# Tuning a nanobody against glycine cleavage system H protein

The target is the lipoate-binding H protein of the glycine cleavage system from Levilactobacillus. Its site combines nonpolar strand and loop residues, an accessible stretch of backbone and several acidic side chains.

Target sequence: MIDRLETSADALWLTPQAPGIVRLGFADNGRELVGPVKHLTWQTQTGRVNLGDPFLMVEGTKETIVLRFPLAGRIKQINPDLVAHPEWLDTHNDARDWMVDLDDE

Starting nanobody: QVQLVESGGGLVQAEGSLRLSCLVSGDTSDVVLMGWYRQAPGKQREFVARISWSGSIKYADSVRGRFTISKDNSKKTLYLQMGSLQPEDTAVYYCRLEGRESYWGQGTQVTVSS

This is the structural model for those sequences.
């Protein structure tokens, strides 16, 4: 299990979605690290969060990583389908491999 | 295409100061985080400081109170003002932009002599 902030940051992509809203998703560095994804466990799904708070444990065939918020904010929504479809993180489809929308107040 | 060029590193005595600059070129419209990382010989690269697109700032505990991150949008430059430097701050310092893609500069050497 890998649980370091820089490794988590390398595993994420970030995109603006709306004024003040940032979407976090799974980057290729994360895919390469964990291999095919088998299981996901949400650590934090709602509320205000700080830099470094954990939000998702990703278990792959090669490795397990704990993903941590790269900035502070309030969780606007999570991708509700990811637990039932962990293999979506293996895709390069932004409609499927997004994880959290964060209001970065 | 985004490119990052760091400058301002060098040799400085303990308790001294340096200011690092990171000149940014290219399209940065999708950038969310801008920051500094460092890597000492034989160690993993570590977080130093970051500023978000909303202006939120965070420092590593080891540099809080001594380092200041800032940006100048008109000059497309990210700065790291380093004060009260100690030998353990010796490292290659890297500028990083994070968004849809992640970008690294080539690094600038900072050496703090006792």
């Amino acid at each position: 299990m890998i649980d370091r902030l820089e490794t988590s940051a390398d595993a994420l992509w970030l995109t603006p979605q709306a004024p003040g809203i940032v979407r976090l998703g799974f980057a290729d560095n994360g895919r390469e690290l964990v291999g095919p994804v088998k299981h996901l466990t949400w650590q934090t799904q709602t509320g205000r969060v700080n830099l470094g708070d954990p939000f998702l444990m990703v278990e792959g065939t090669k490795e397990t990583i704990v993903l941590r918020f790269p900035l502070a904010g309030r969780i606007k929504q999570i991708n509700p389908d990811l637990v039932a479809h962990p293999e979506w993180l293996d895709t390069h489809n932004d409609a499927r491999d997004w994880m959290v929308d964060l209001d970065d107040e | 295409q985004v490119q990052l060029v760091e400058s301002g590193g060098g040799l400085v005595q303990a308790e001294g100061s340096l200011r690092l600059s990171c000149l940014v070129s290219g399209d940065t419209s999708d950038v969310v985080l801008m920051g500094w990382y460092r890597q000492a010989p034989g160690k993993q690269r570590e977080f130093v400081a970051r500023i978000s697109w909303s202006g939120s700032i965070k420092y590593a505990d080891s540099v809080r109170g001594r380092f200041t991150i800032s940006k100048d949008n008109s000059k497309k430059t990210l700065y790291l003002q380093m004060g009260s430097l100690q030998p353990e701050d010796t490292a290659v310092y890297y500028c990083r932009l994070e968004g849809r893609e992640s970008y690294w500069g080539q690094g600038t050497q900072v050496t703090v002599s006792s």

Numbering runs sequentially along each chain, without an antibody scheme. Every structure and binding effect described here comes from computation, not experiment.

Initially, binder V32, L33, R50 and W53 cover a patch that includes target L14, P16, V22, P70 and L71. Binder G99 and R100 hydrogen-bond to target L14, backbone to backbone, while binder R45, R96 and R100 form salt bridges with target E6, D10 and D94, respectively.

All mutations are in the binder, whose three variable loops are called CDRs. Each variant is built from, and compared with, the best design so far: the incumbent.

## 1. R100L

Problem: True or false: R100L, in CDR3, weakens predicted binding.

Solution: True, so the starting design stays. Arginine touches target T15 and pairs with D94. Leucine cannot form that salt bridge, which may explain why the variant has no reliable placement.

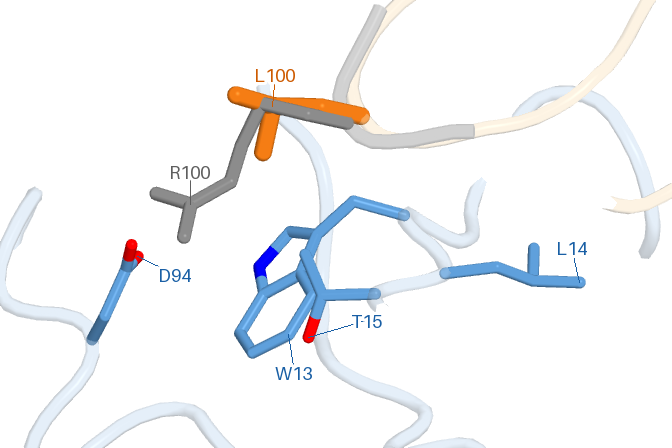
R100L beside target W13, L14, T15 and D94, with the old side chain gray, the new orange and target residues blue. The close-ups each come from a single predicted structure, whose polar contacts are dashed; the description keeps to bonds found in a majority of the models.

## 2. V31I/S54N/S56N

Problem: In which direction does V31I/S54N/S56N push modelled binding?

Solution: Upward, making this the incumbent. In CDR2, previously unengaged position 56 now hydrogen-bonds to target D104 and the backbone of D104 and E105. Binder N54 only grazes the target, and I31 in CDR1 makes no lasting contact. The new bonds plausibly help, though no mutation is isolated.

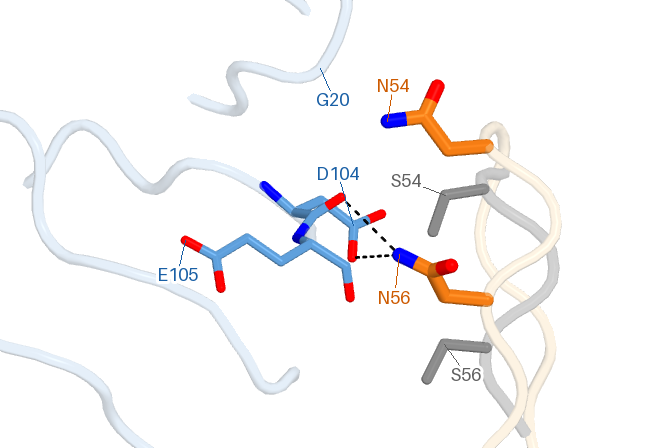
S56N and S54N near target G20, D104 and E105.

## 3. G99Y

Problem: How is predicted binding affected by G99Y, in CDR3?

Solution: Very negatively, and no dependable pose emerges. Glycine bonds to the backbone of target L14, a close approach that probably leaves no room for a ring.

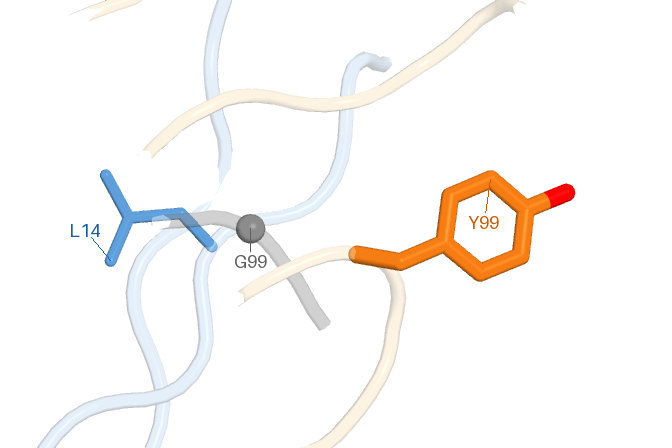
G99Y beside target L14.

## 4. N54G

Problem: Would N54G make the binder better?

Solution: Probably not; predicted binding is worse. This CDR2 position still brushes target D104 but leaves G20. Binder V32 and W53 lose target P16 and G20, respectively, which new packing against target L51 apparently fails to offset.

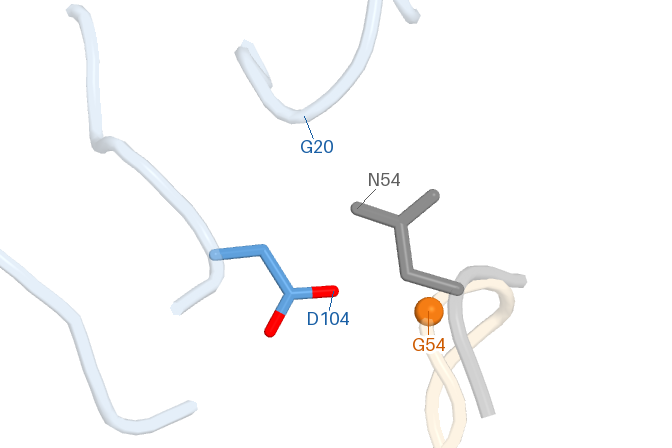
N54G near target G20 and D104.

## 5. E98Q

Problem: True or false: E98Q, in CDR3, makes a weaker predicted binder.

Solution: False; it barely shifts, and the incumbent stays. Glutamate skims target A9, whereas glutamine bonds to the backbone of A9 and L12 and rests against L14. Losses elsewhere, including bonds from binder S52 and N56 to target D104, may cancel the gains.

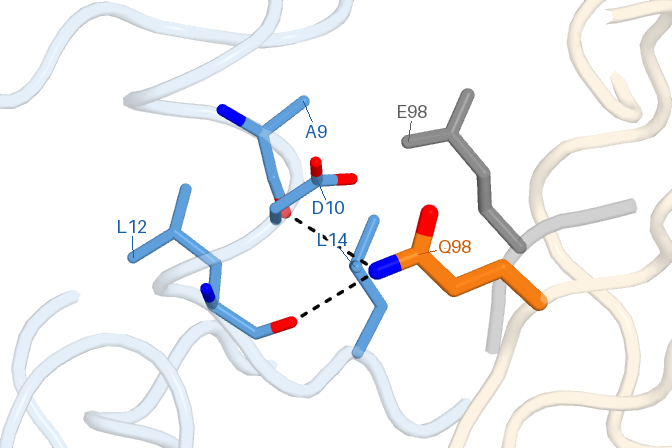
E98Q with target A9, D10, L12 and L14.

## 6. N54G/K58D/E101D

Problem: Which way does N54G/K58D/E101D move computed binding?

Solution: Sharply upward, and all three mutations carry forward. In CDR2, D58 meets target L51, where lysine had no stable contact. Framework Y37, R45 and F47 gain contacts with target E6, R4 and L5, respectively. Binder D101, in CDR3, stays unengaged. Since N54G alone hurts, the benefit presumably involves the other mutations or the combination.

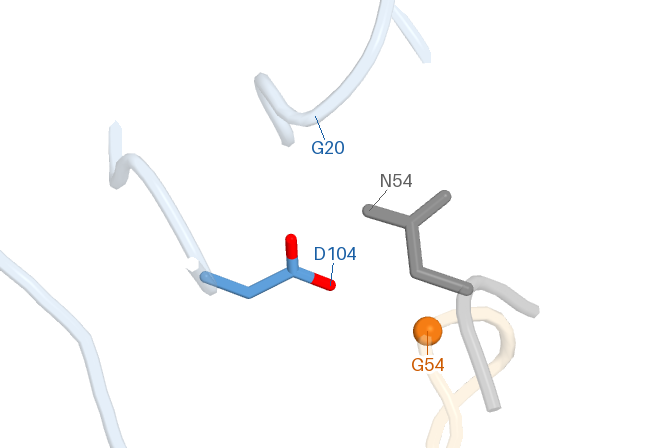
N54G alongside target G20 and D104.

## 7. N56R/D58E/R100F

Problem: How does modelled binding respond to N56R/D58E/R100F?

Solution: Very badly. Binder F100 keeps the backbone bond and packs against target W13, T15 and H92, but loses the D94 salt bridge. Binder R56 brings positive charge near target R48, while binder E58 retains target L51. Either electrostatic change could contribute.

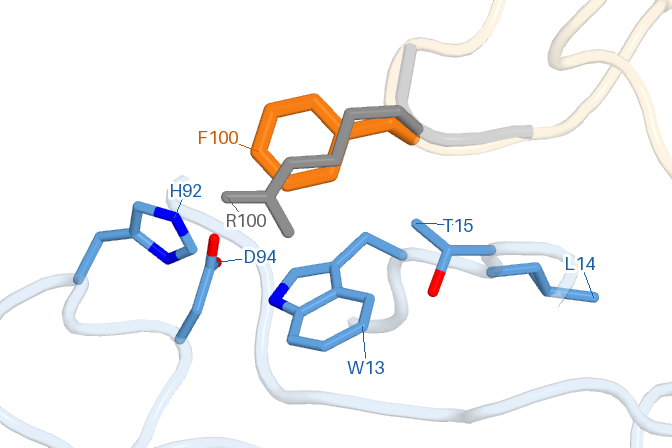
R100F among target W13, L14, T15, H92 and D94.

## 8. D30R/R96N/G99A

Problem: Would D30R/R96N/G99A improve the binder?

Solution: Probably not; it is predicted to be worse. In CDR1, R30 gains packing on target P16, and in CDR3, A99 preserves the backbone bond. However, binder N96 gives up the salt bridge to target D10, and binder W53 loses contacts. These losses are plausible causes, though neither is isolated.

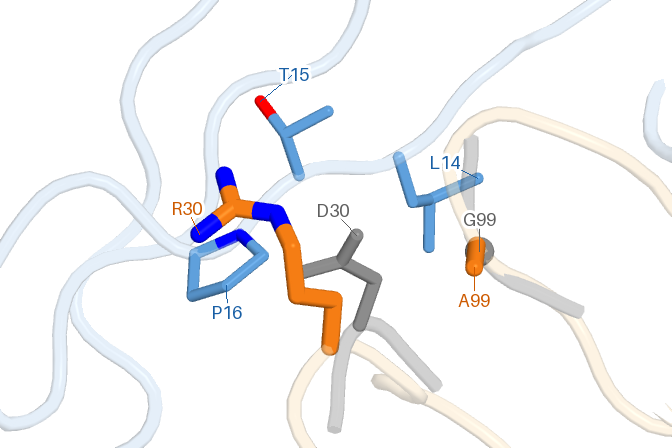
G99A and D30R near target L14, T15 and P16.

## 9. R50D/D58V/R100Y

Problem: True or false: R50D/D58V/R100Y lowers expected affinity.

Solution: True, by a wide margin, and the pose becomes uncertain. The incumbent's R50 and D58 both touch target L51, and its R100 pairs with target D94. Removing two arginines may suit this acidic target poorly.

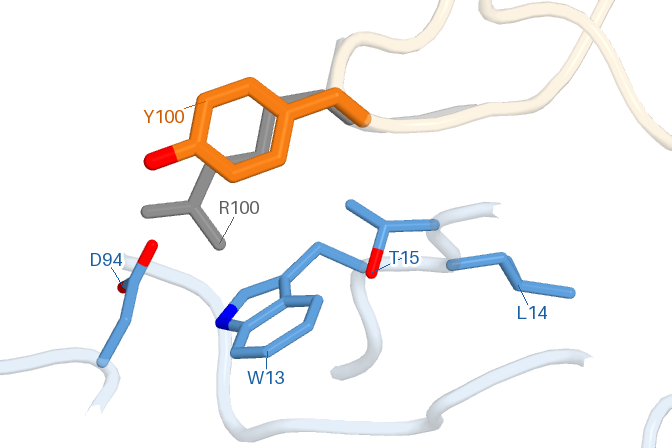
R100Y laid onto the incumbent's pose, with target W13, L14, T15 and D94.

## 10. R100K

Problem: In which direction does R100K push predicted binding?

Solution: Nowhere much, so arginine stays. Lysine preserves the packing on target W13 and T15, the backbone bond to L14 and the salt bridge to D94. Set beside R100L, this suggests that a long, positive side chain is what matters.

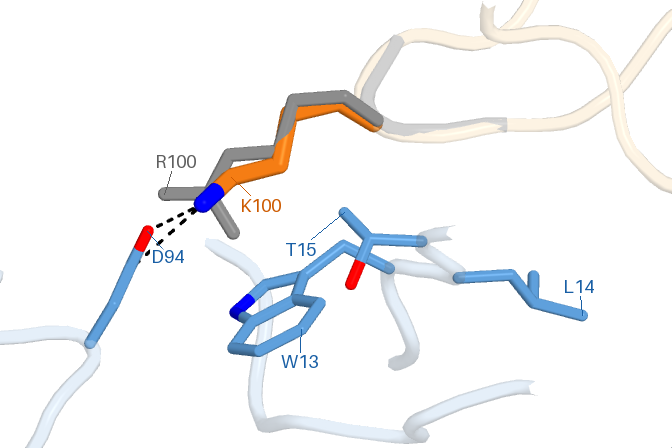
R100K with target W13, L14, T15 and D94.

## 11. L33T/G54K/G99E

Problem: How is computed binding affected by L33T/G54K/G99E?

Solution: It suffers greatly, leaving no convincing pose. Threonine offers less nonpolar surface to target L14, P70 and L71, while long, charged residues replace glycines near target D104 and L14. Any of these could be responsible.

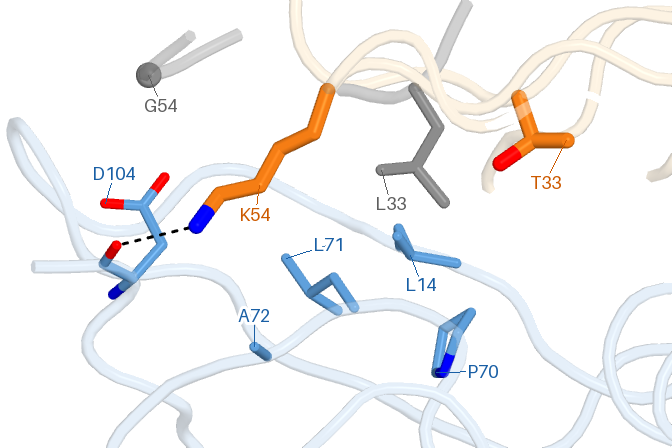
L33T and G54K with target L14, P70, L71, A72 and D104.

## 12. S52M/W53Y/G99Y

Problem: Would S52M/W53Y/G99Y make a better binder?

Solution: Probably not; the prediction is far worse, with no trustworthy placement. G99Y already hurts alone and may suffice. That obscures the CDR2 changes: a longer residue near target L71, and a smaller ring where tryptophan covers target P16, G20 and V22.

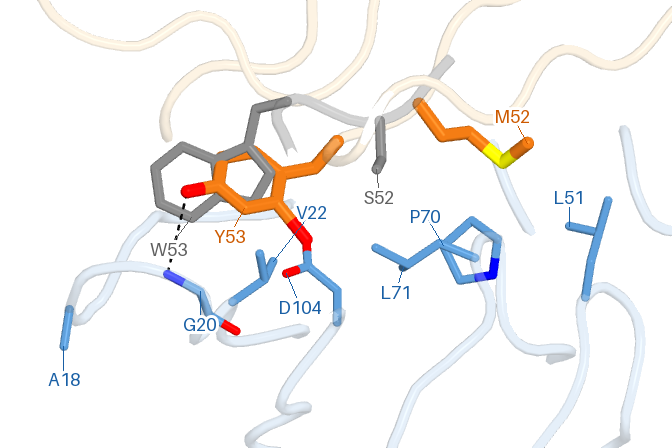
W53Y and S52M with target A18, G20, V22, L51, P70, L71 and D104.

## 13. W53L/G99W/R100V

Problem: True or false: W53L/G99W/R100V weakens modelled binding.

Solution: True, severely, and the binder's position is unresolved. Reduced packing around target V22, crowding at L14 and loss of the charge facing D94 are all reasonable suspects.

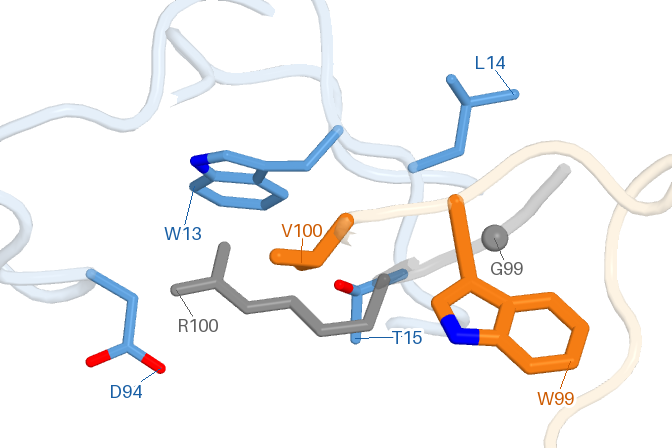
R100V and G99W near target W13, L14, T15 and D94.

## 14. R50W/D58N/R100H

Problem: Where does R50W/D58N/R100H send predicted binding?

Solution: Steeply downward. Binder W50 lies against target A9, L51 and P70, and binder N58 still touches L51. Binder H100 keeps its backbone bond but loses target W13 and D94. Added packing apparently cannot make up for what is removed.

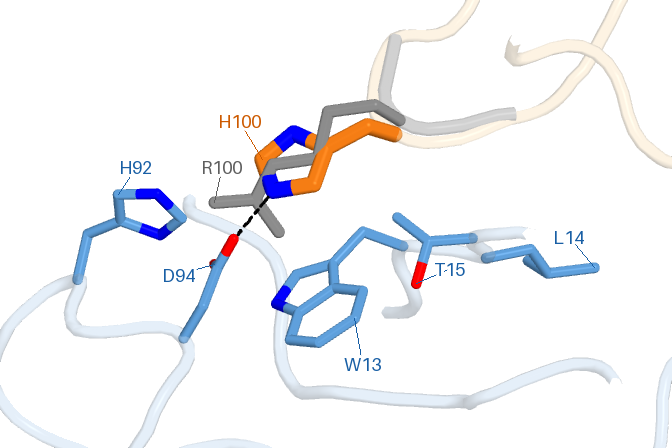
R100H among target W13, L14, T15, H92 and D94.

## 15. D58K

Problem: How is expected affinity affected by D58K?

Solution: Very negatively. This reversal isolates position 58, supporting aspartate's role in variant 6. Lysine still touches target L51, but binder Y37 and R45 lose their contacts with target E6 and R4, and binder V32 trades target P16 for T15. Aspartate may help seat the framework, though its direct contacts do not explain how.

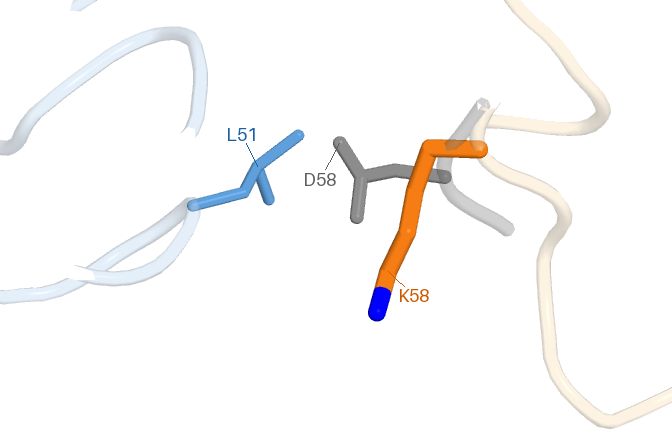
D58K beside target L51.

## 16. R50F

Problem: Would R50F, in CDR2, make the binder better?

Solution: Probably, yes; predicted binding improves, and this becomes the incumbent. Arginine touches target L51 and bonds to the backbone of P70. Phenylalanine gives up that bond but packs against both L51 and L71, suggesting that these leucines prefer a nonpolar partner.

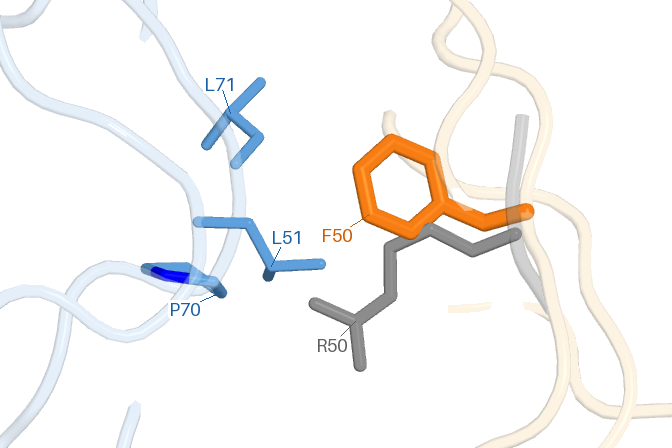
R50F with target L51, P70 and L71.

## 17. L33D

Problem: True or false: L33D, in CDR1, reduces computed affinity.

Solution: True, drastically, and no reliable pose remains. Leucine nestles against target L14, P70 and L71. Aspartate would probably have to shed water there without gaining a charged partner.

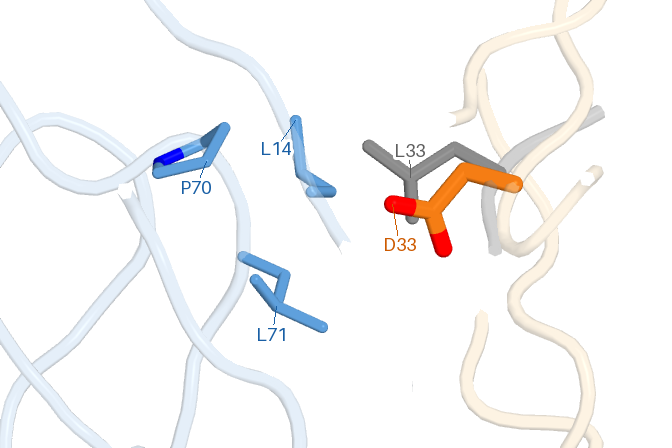
L33D laid onto the incumbent's pose, with target L14, P70 and L71.

## 18. V32L/S52N/G54K

Problem: In which direction does V32L/S52N/G54K push modelled binding?

Solution: Far downward, without a settled pose. In CDR1, V32 fits against target L14, T15, P16 and V22, whereas binder S52 and G54 only skim the surface. Larger residues may crowd the interface or distort CDR2, but their effects cannot be separated.

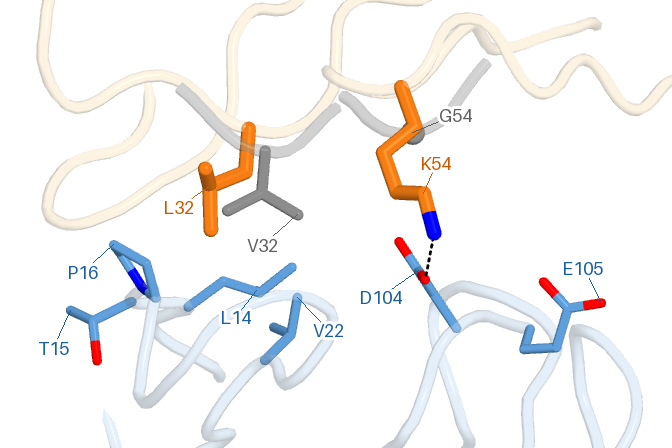
V32L and G54K with target L14, T15, P16, V22, D104 and E105.

## What this target wants

The best design is variant 16, carrying V31I/R50F/S54G/S56N/K58D/E101D relative to the start. It is predicted to bind far better than the starting nanobody, with a confidently modelled interface.

Final sequence: QVQLVESGGGLVQAEGSLRLSCLVSGDTSDIVLMGWYRQAPGKQREFVAFISWGGNIDYADSVRGRFTISKDNSKKTLYLQMGSLQPEDTAVYYCRLEGRDSYWGQGTQVTVSS

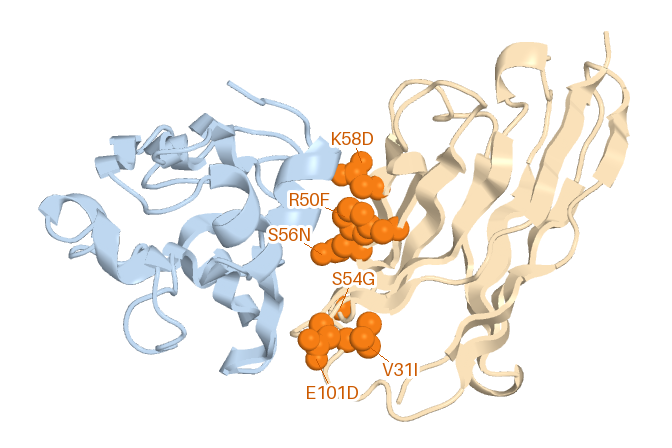
The final complex, with the target pale blue, the binder pale orange and side chains that differ from the start as orange spheres.

The predictions favor a nonpolar center, with binder V32, L33, F50 and W53 covering target L14, P16, V22, L51, P70 and L71. Alongside it, they favor glycine at binder position 99, against the backbone of target L14, and arginine or lysine at 100, facing target D94. Binder R96 adds a salt bridge to target D10, though its contribution is never isolated.

Around that center, the predictions favor aspartate over lysine at binder position 58. The best design also bonds its N56 to the backbone of target D104 and sets framework Y37, Q44, R45 and F47 against target R4, L5 and E6.

In the binder, they argue against negative charge at 33, bulk at 99 and loss of positive charge at 100. Position 54 calls for more caution: glycine is worse than asparagine as a lone change, yet it is part of the best predicted combination.